# Fitting a nanobody to a Phytoplasma cold shock domain protein

How does a binder grip a surface that mixes charge with grease? This site, on a cold shock domain-containing protein from Phytoplasma, set glutamates and a lysine among hydrophobic side chains, spread over helix, strand and loop. Any polar group buried there would need a partner to replace the water it lost.

The target: MEKQTKVKWQGTTKWFNTQKSFGFIKGATPIGEIPTSEIAEQFGVDASEIDQLVDKRVKEEDDLFCHANNIIQGNTKPLPGHYQNSRYKKLEENDKVEFFIKLVNGREQACFIVLV

The starting nanobody: QVQLVESGGGLVQAGGSLRLSCAASGYIFSIYIMGWFRQAPGKEREGVAAMRRVSGSTLYADSVKGRFTISRDKGKNTVYLQMDSLKPEDTATYYCAASLFADWNAERLQWGQGTQVTVSS

Predicted structure:
């Protein structure tokens, strides 16, 4: 059984349009490698979704597209009591996020996005 | 895939202080939240304090607010529990815990082995 890892990234929300359900992350920077088996367990996904993940940017200087559907639902709930964040899938300017990057039909986007 | 190692437990007189430490190792970038639970004999394990790894936002059980402080060592994924004004009812096994799921759900936490804190009257 082959052991594989994928790069995990951190970044900051540049802007996000909640009505259109998309936005951009700036400053995407690798922070480490996570075993693919751990990614599958943490996010409940199969090998085909993990195979889409990339370890390098197409263009390092570009902002990174993110869609609300790729924000982790239920698992991004803040600690109780003191976070005023909605559990709706949205980001706000300057939110700190951790994520993976997928490449679908030549297009980069953030996925498994977690507000940290 | 992550390991948690606690230290700092012991015997202390009522009114005293102890500082617990928990060092995380392994795939530490999988950790979103770290914190502490405790369990006295014959009782259910209860949450004490938690902290988000990156933002540092904290949560405390009402029974320890103002007496216990959770903190962290920047960049090393070590959390601490400073316990001041200790009472005999604080006697318990204290467990470090980490969440890989961005929530604080006891059923899905990674656990340390525990360290004993005994507060004598």

Every structure, gain and loss here came from computation, and none was measured. Numbering ran sequentially along each chain, without an antibody scheme. Each mutant was made from, and compared with, the best design so far.

## D103G

We began in the nanobody's CDR3, where D103 grazed the target's G74 and N75. The D103G substitution compromised predicted affinity. The mutant could not be placed reliably, perhaps because glycine loosened the loop.

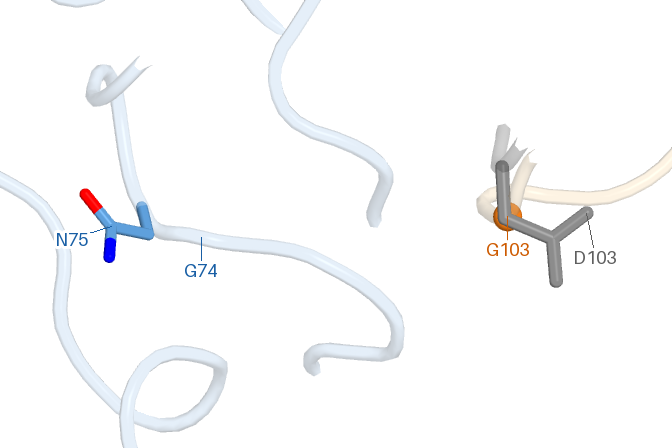
D103G near target G74 and N75, with the old side chain gray, the new one orange and target residues blue. These views use one predicted model apiece and draw its polar contacts as dashes; only those that persist from model to model count as bonds in the text.

## N105Y

Nearby, N105 had no lasting contact with the target. The N105Y variant was predicted to be a worse binder than the start. Its position was uncertain, leaving no contacts to explain why.

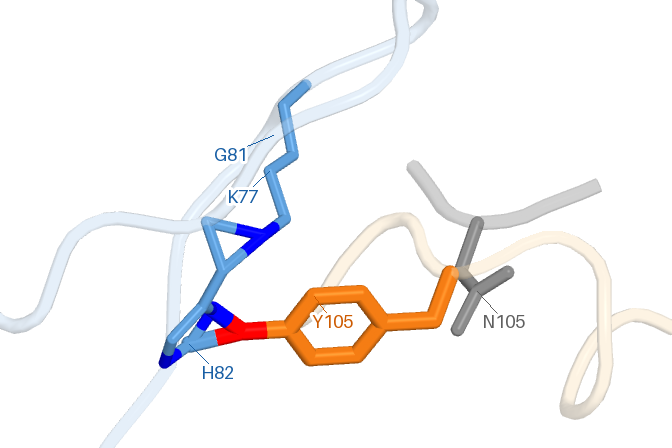
N105Y with target K77, G81 and H82.

## F29I

In CDR1, F29 lay against target I31 and hydrogen-bonded through its backbone to K8. According to the model, F29I likely enhanced binding, and it was carried forward. Isoleucine kept that bond and settled against target G32 and I34, suggesting that a smaller, branched hydrophobe fitted better.

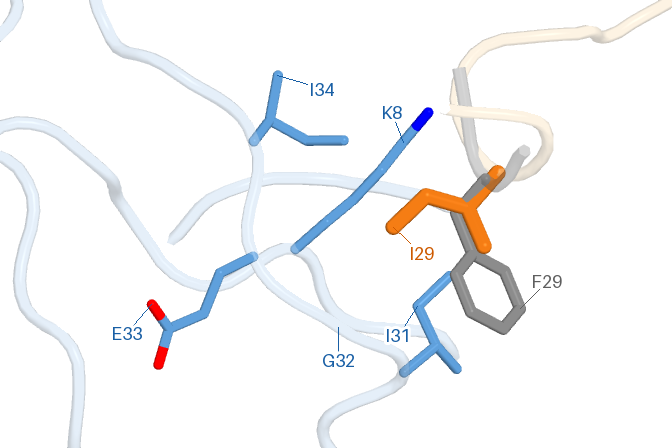
F29I with target K8 and I31 through I34.

## S55D

S55, in CDR2, hydrogen-bonded to the backbone of target V116. With S55D, predicted binding appeared greatly diminished. No dependable pose emerged. Aspartate cannot donate a hydrogen bond as serine can, which may have mattered.

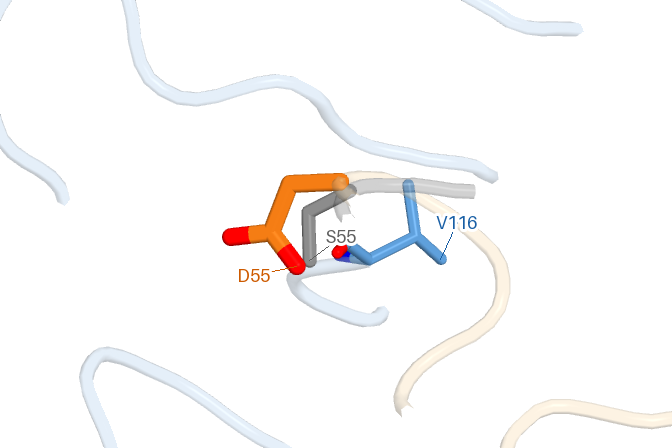
S55D laid onto the earlier design's pose, beside target V116.

## Y32P

Y32, in CDR1, hydrogen-bonded to target K8 and rested against K8, V114 and V116. The computed effect of Y32P was strongly unfavorable. The complex became uncertain, plausibly because proline removed both ring and hydroxyl while constraining the backbone.

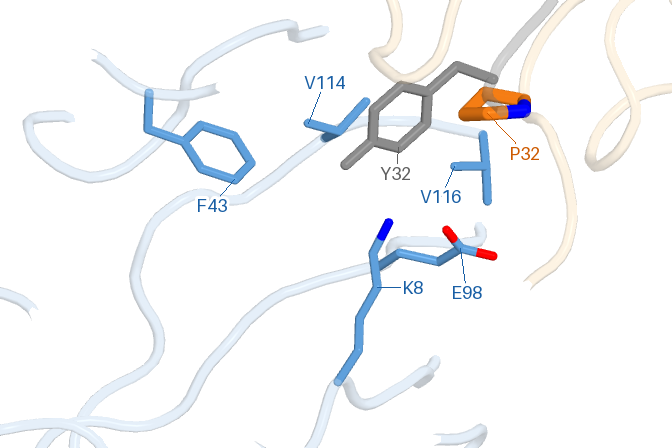
Y32P laid onto the earlier design's pose, with target K8, F43, E98, V114 and V116.

## D103T

In the current design, D103 held no steady contact. I read D103T as a predicted loss for binding. Threonine only brushed target Y83, which did not explain the decline.

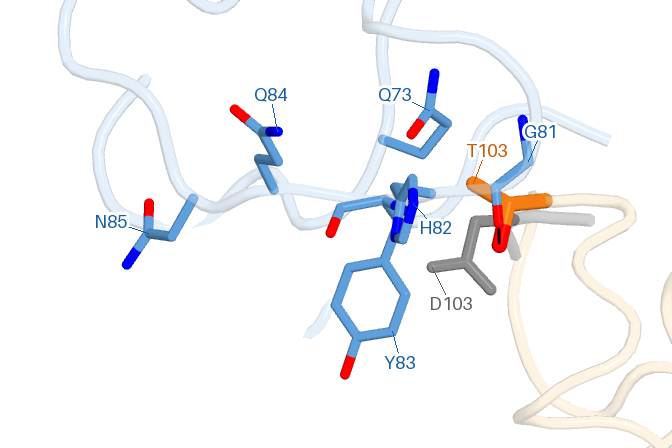
D103T with target Q73 and G81 through N85.

## Y32H

Next, histidine replaced the tyrosine that touched target K8, V114 and V116. Y32H severely compromised predicted affinity, leaving no trustworthy pose. A smaller, more polar ring probably could not both cover the valines and reach the lysine.

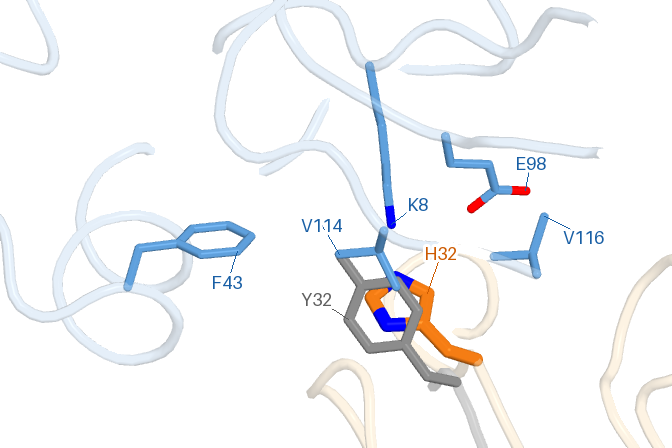
Y32H with target K8, F43, E98, V114 and V116.

## R52L, S57R and D103N

In CDR2, R52 hydrogen-bonded to target T76, while S57, like D103 in CDR3, had no regular partner. The R52L, S57R and D103N mutant was predicted to be a far worse binder. It lacked a reliable placement, and no single substitution could be blamed.

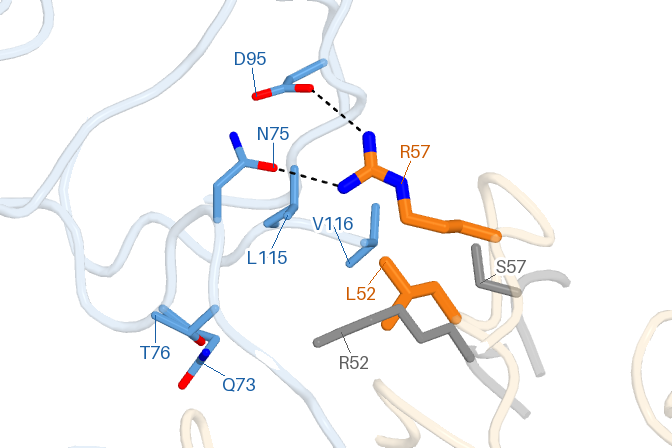
R52L and S57R with target Q73, N75, T76, D95, L115 and V116.

## I33R

I33, in CDR1, made no consistent target contact. By the model's account, I33R likely diminished binding greatly. The pose was unresolved; perhaps a long, charged side chain could not be accommodated there.

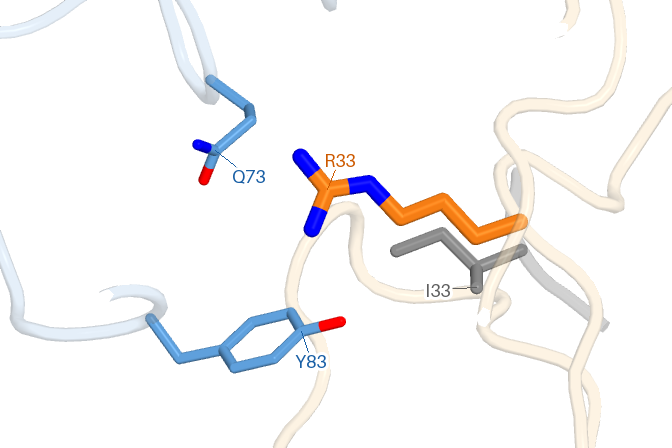
I33R with target Q73 and Y83.

## Y32F

Y32F removed only the hydroxyl from the side chain that hydrogen-bonded to target K8. Binding appeared diminished in the prediction. The ring still met V114 and V116, but the bond vanished and the pose shifted. Nanobody I29 and S30 gained contacts, while S55 lost its bond to V116 and R53 approached the like-charged K8. The hydroxyl seemed to hold the interface in register.

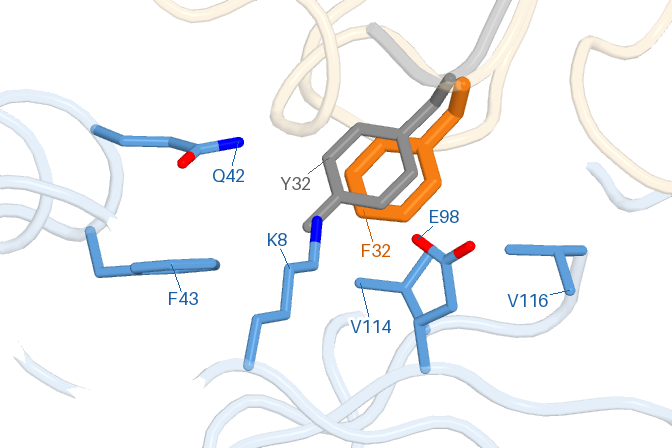
Y32F with target K8, Q42, F43, E98, V114 and V116.

## F101R

F101, in CDR3, leaned on Q42 in a target helix. The computed effect of F101R was favorable, and it joined F29I in the best design so far. Arginine kept the Q42 contact and added a hydrogen bond to the backbone of E41. This polar helix apparently suited a long hydrogen-bond donor.

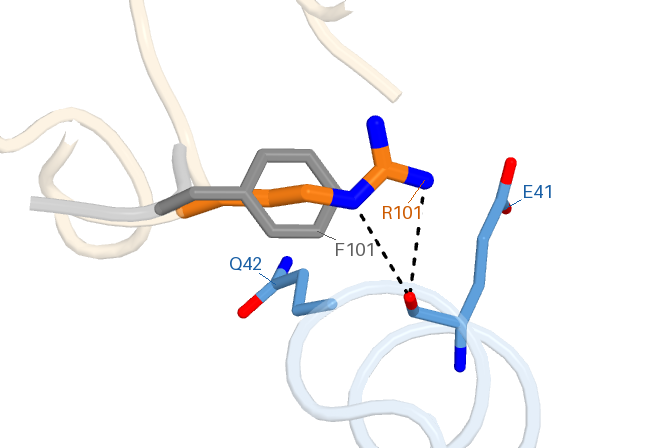
F101R with target E41 and Q42.

## Y32N

Y32 still bridged target K8 and the two valines. As I saw it, Y32N was a large predicted loss, with no credible pose. Asparagine could form hydrogen bonds, but presumably lacked the reach and hydrophobic surface.

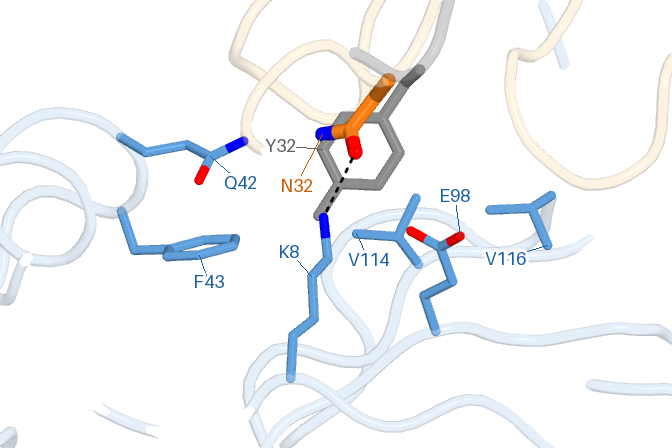
Y32N with target K8, Q42, F43, E98, V114 and V116.

## N105Y alongside F29I and F101R

N105, still without a steady partner, again became tyrosine. This time the substitution spared predicted affinity, but was not kept. Tyrosine met target Y83, and nanobody R52 gained a bond to the T76 backbone, for no net benefit. Its effect evidently depended on the surrounding design.

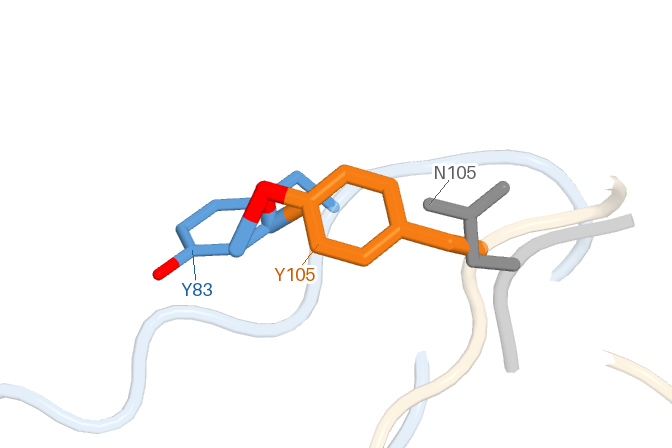
N105Y with target Y83.

## Y27R

Y27, in CDR1, sat against target P35 and E38. The Y27R variant was predicted to be a better binder, and became the best design so far. Arginine retained both contacts, reached I34 and formed a salt bridge with E38. That pairing probably outweighed the loss of nanobody Q1's backbone bond to E38.

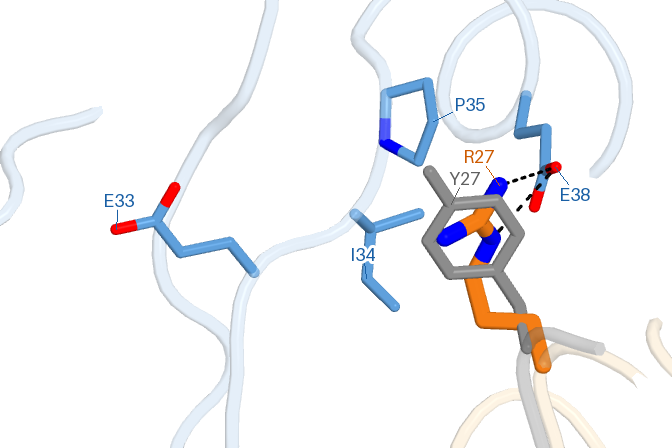
Y27R with target E33, I34, P35 and E38.

## D103G with Y27R in place

Glycine again replaced D103, which had no stable target contact. The model said D103G likely diminished binding. Glycine skimmed target Q73 and the pose moved: nanobody R52 met P78, but L100 and R101 no longer lay against Q42. Since threonine had also fared worse, aspartate may have helped shape CDR3.

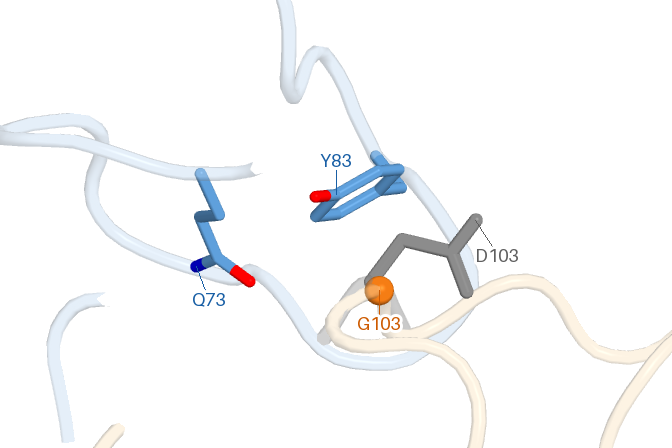
D103G with target Q73 and Y83.

## S55T

S55 bonded to the backbone of target V116 through both backbone and side chain. With S55T, modelled binding appeared unaffected, so serine stayed. Threonine kept a bond to that backbone and touched K96 and V116, while nanobody I33 and R52 gained contacts. Unlike aspartate, it preserved the hydroxyl, which probably explained the tolerance.

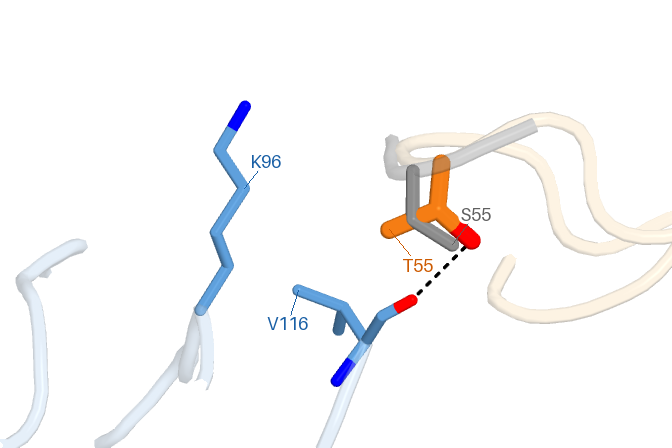
S55T with target K96 and V116.

## R52K, L100S and N105Y

Here R52 rested on target V116, L100 in CDR3 rested on Q42, and N105 had no steady partner. The combined effect of R52K, L100S and N105Y was computed to be favorable, and all were carried forward. K52 hydrogen-bonded to the backbone of target L115, S100 stayed against Q42, and Y105 met G81. The new bond may have helped, but no substitution could take individual credit.

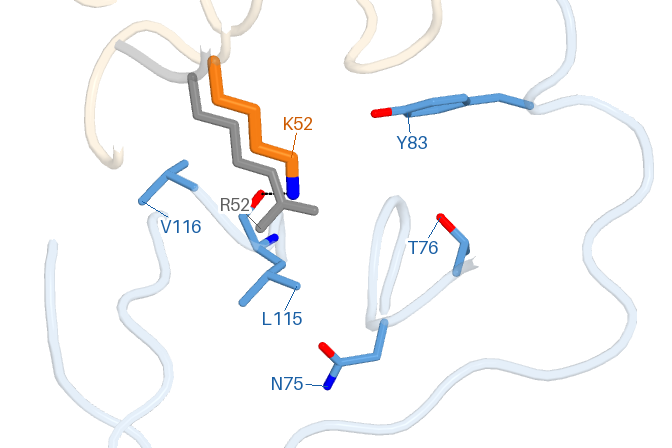
R52K with target N75, T76, Y83, L115 and V116.

## I33R beside K52

By now, I33 lay against target Y83. I took I33R as a heavy predicted loss. Again no convincing pose formed, suggesting that arginine fitted poorly whether or not isoleucine touched the target.

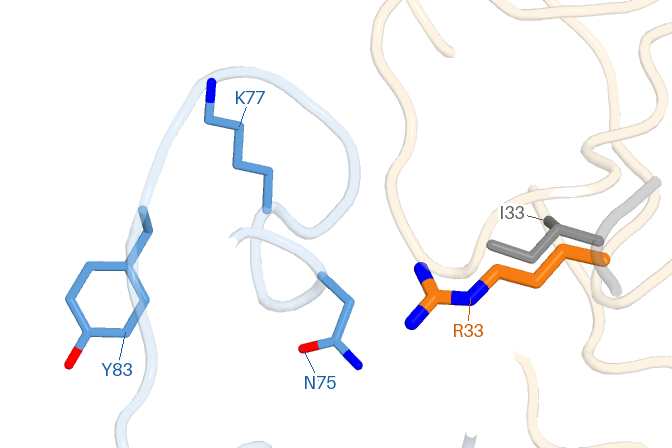
I33R with target N75, K77 and Y83.

## W104Y

W104, in CDR3, lightly touched target P80, G81 and H82. W104Y compromised predicted affinity. Tyrosine grazed L79 and Y83; nanobody S30 gained a bond to E38, while R27 stopped lying against it. The larger ring may have supported the loop, though these faint contacts settled little.

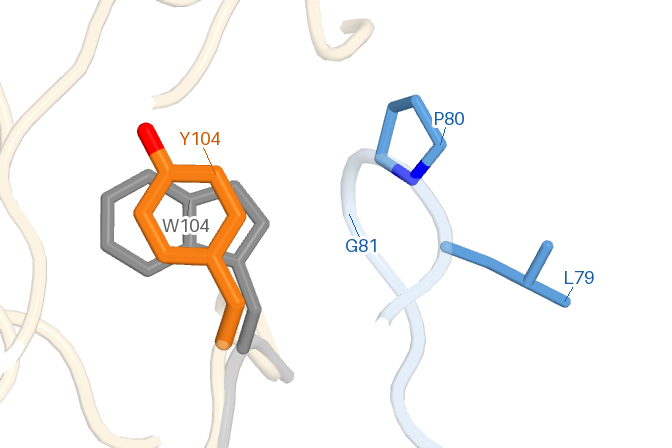
W104Y with target L79, P80 and G81.

## What this target wanted

The best design overall carried Y27R, F29I, R52K, L100S, F101R and N105Y. It was predicted to bind far better than the start, with a confidently modelled interface.

Its sequence: QVQLVESGGGLVQAGGSLRLSCAASGRIISIYIMGWFRQAPGKEREGVAAMKRVSGSTLYADSVKGRFTISRDKGKNTVYLQMDSLKPEDTATYYCAASSRADWYAERLQWGQGTQVTVSS

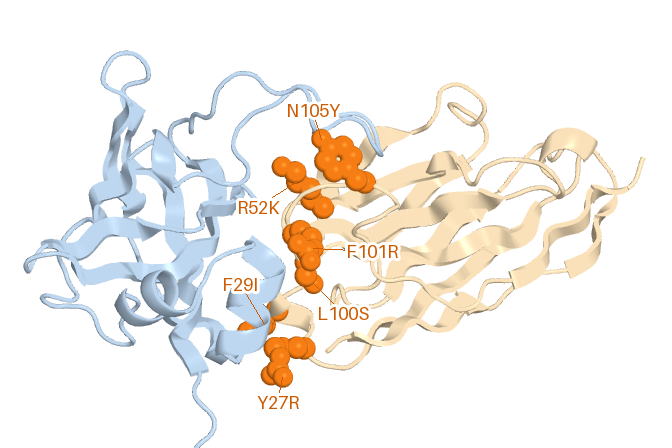
The final complex, with the target pale blue, the nanobody pale orange and side chains that differ from the start as orange spheres.

Above all, the predictions favored tyrosine at nanobody position 32, its ring against target V114 and V116 and its hydroxyl at K8. They favored a branched hydrophobe at 29, beside target G32 and I34, and a small hydroxyl side chain at 55, facing the V116 backbone. Along the acidic helix they favored arginines that could both lie against the surface and bond to it: at 27 for target E38, and at 101 for Q42 and the E41 backbone.

K52, S100 and Y105 were favored only as a group. Nanobody R53 paired with target E98 at both start and finish, but was never varied.

The predictions argued against replacing Y32, putting aspartate at 55 or putting arginine at 33. They also favored leaving D103 and W104 alone: a residue that scarcely touched the target was not necessarily free to change.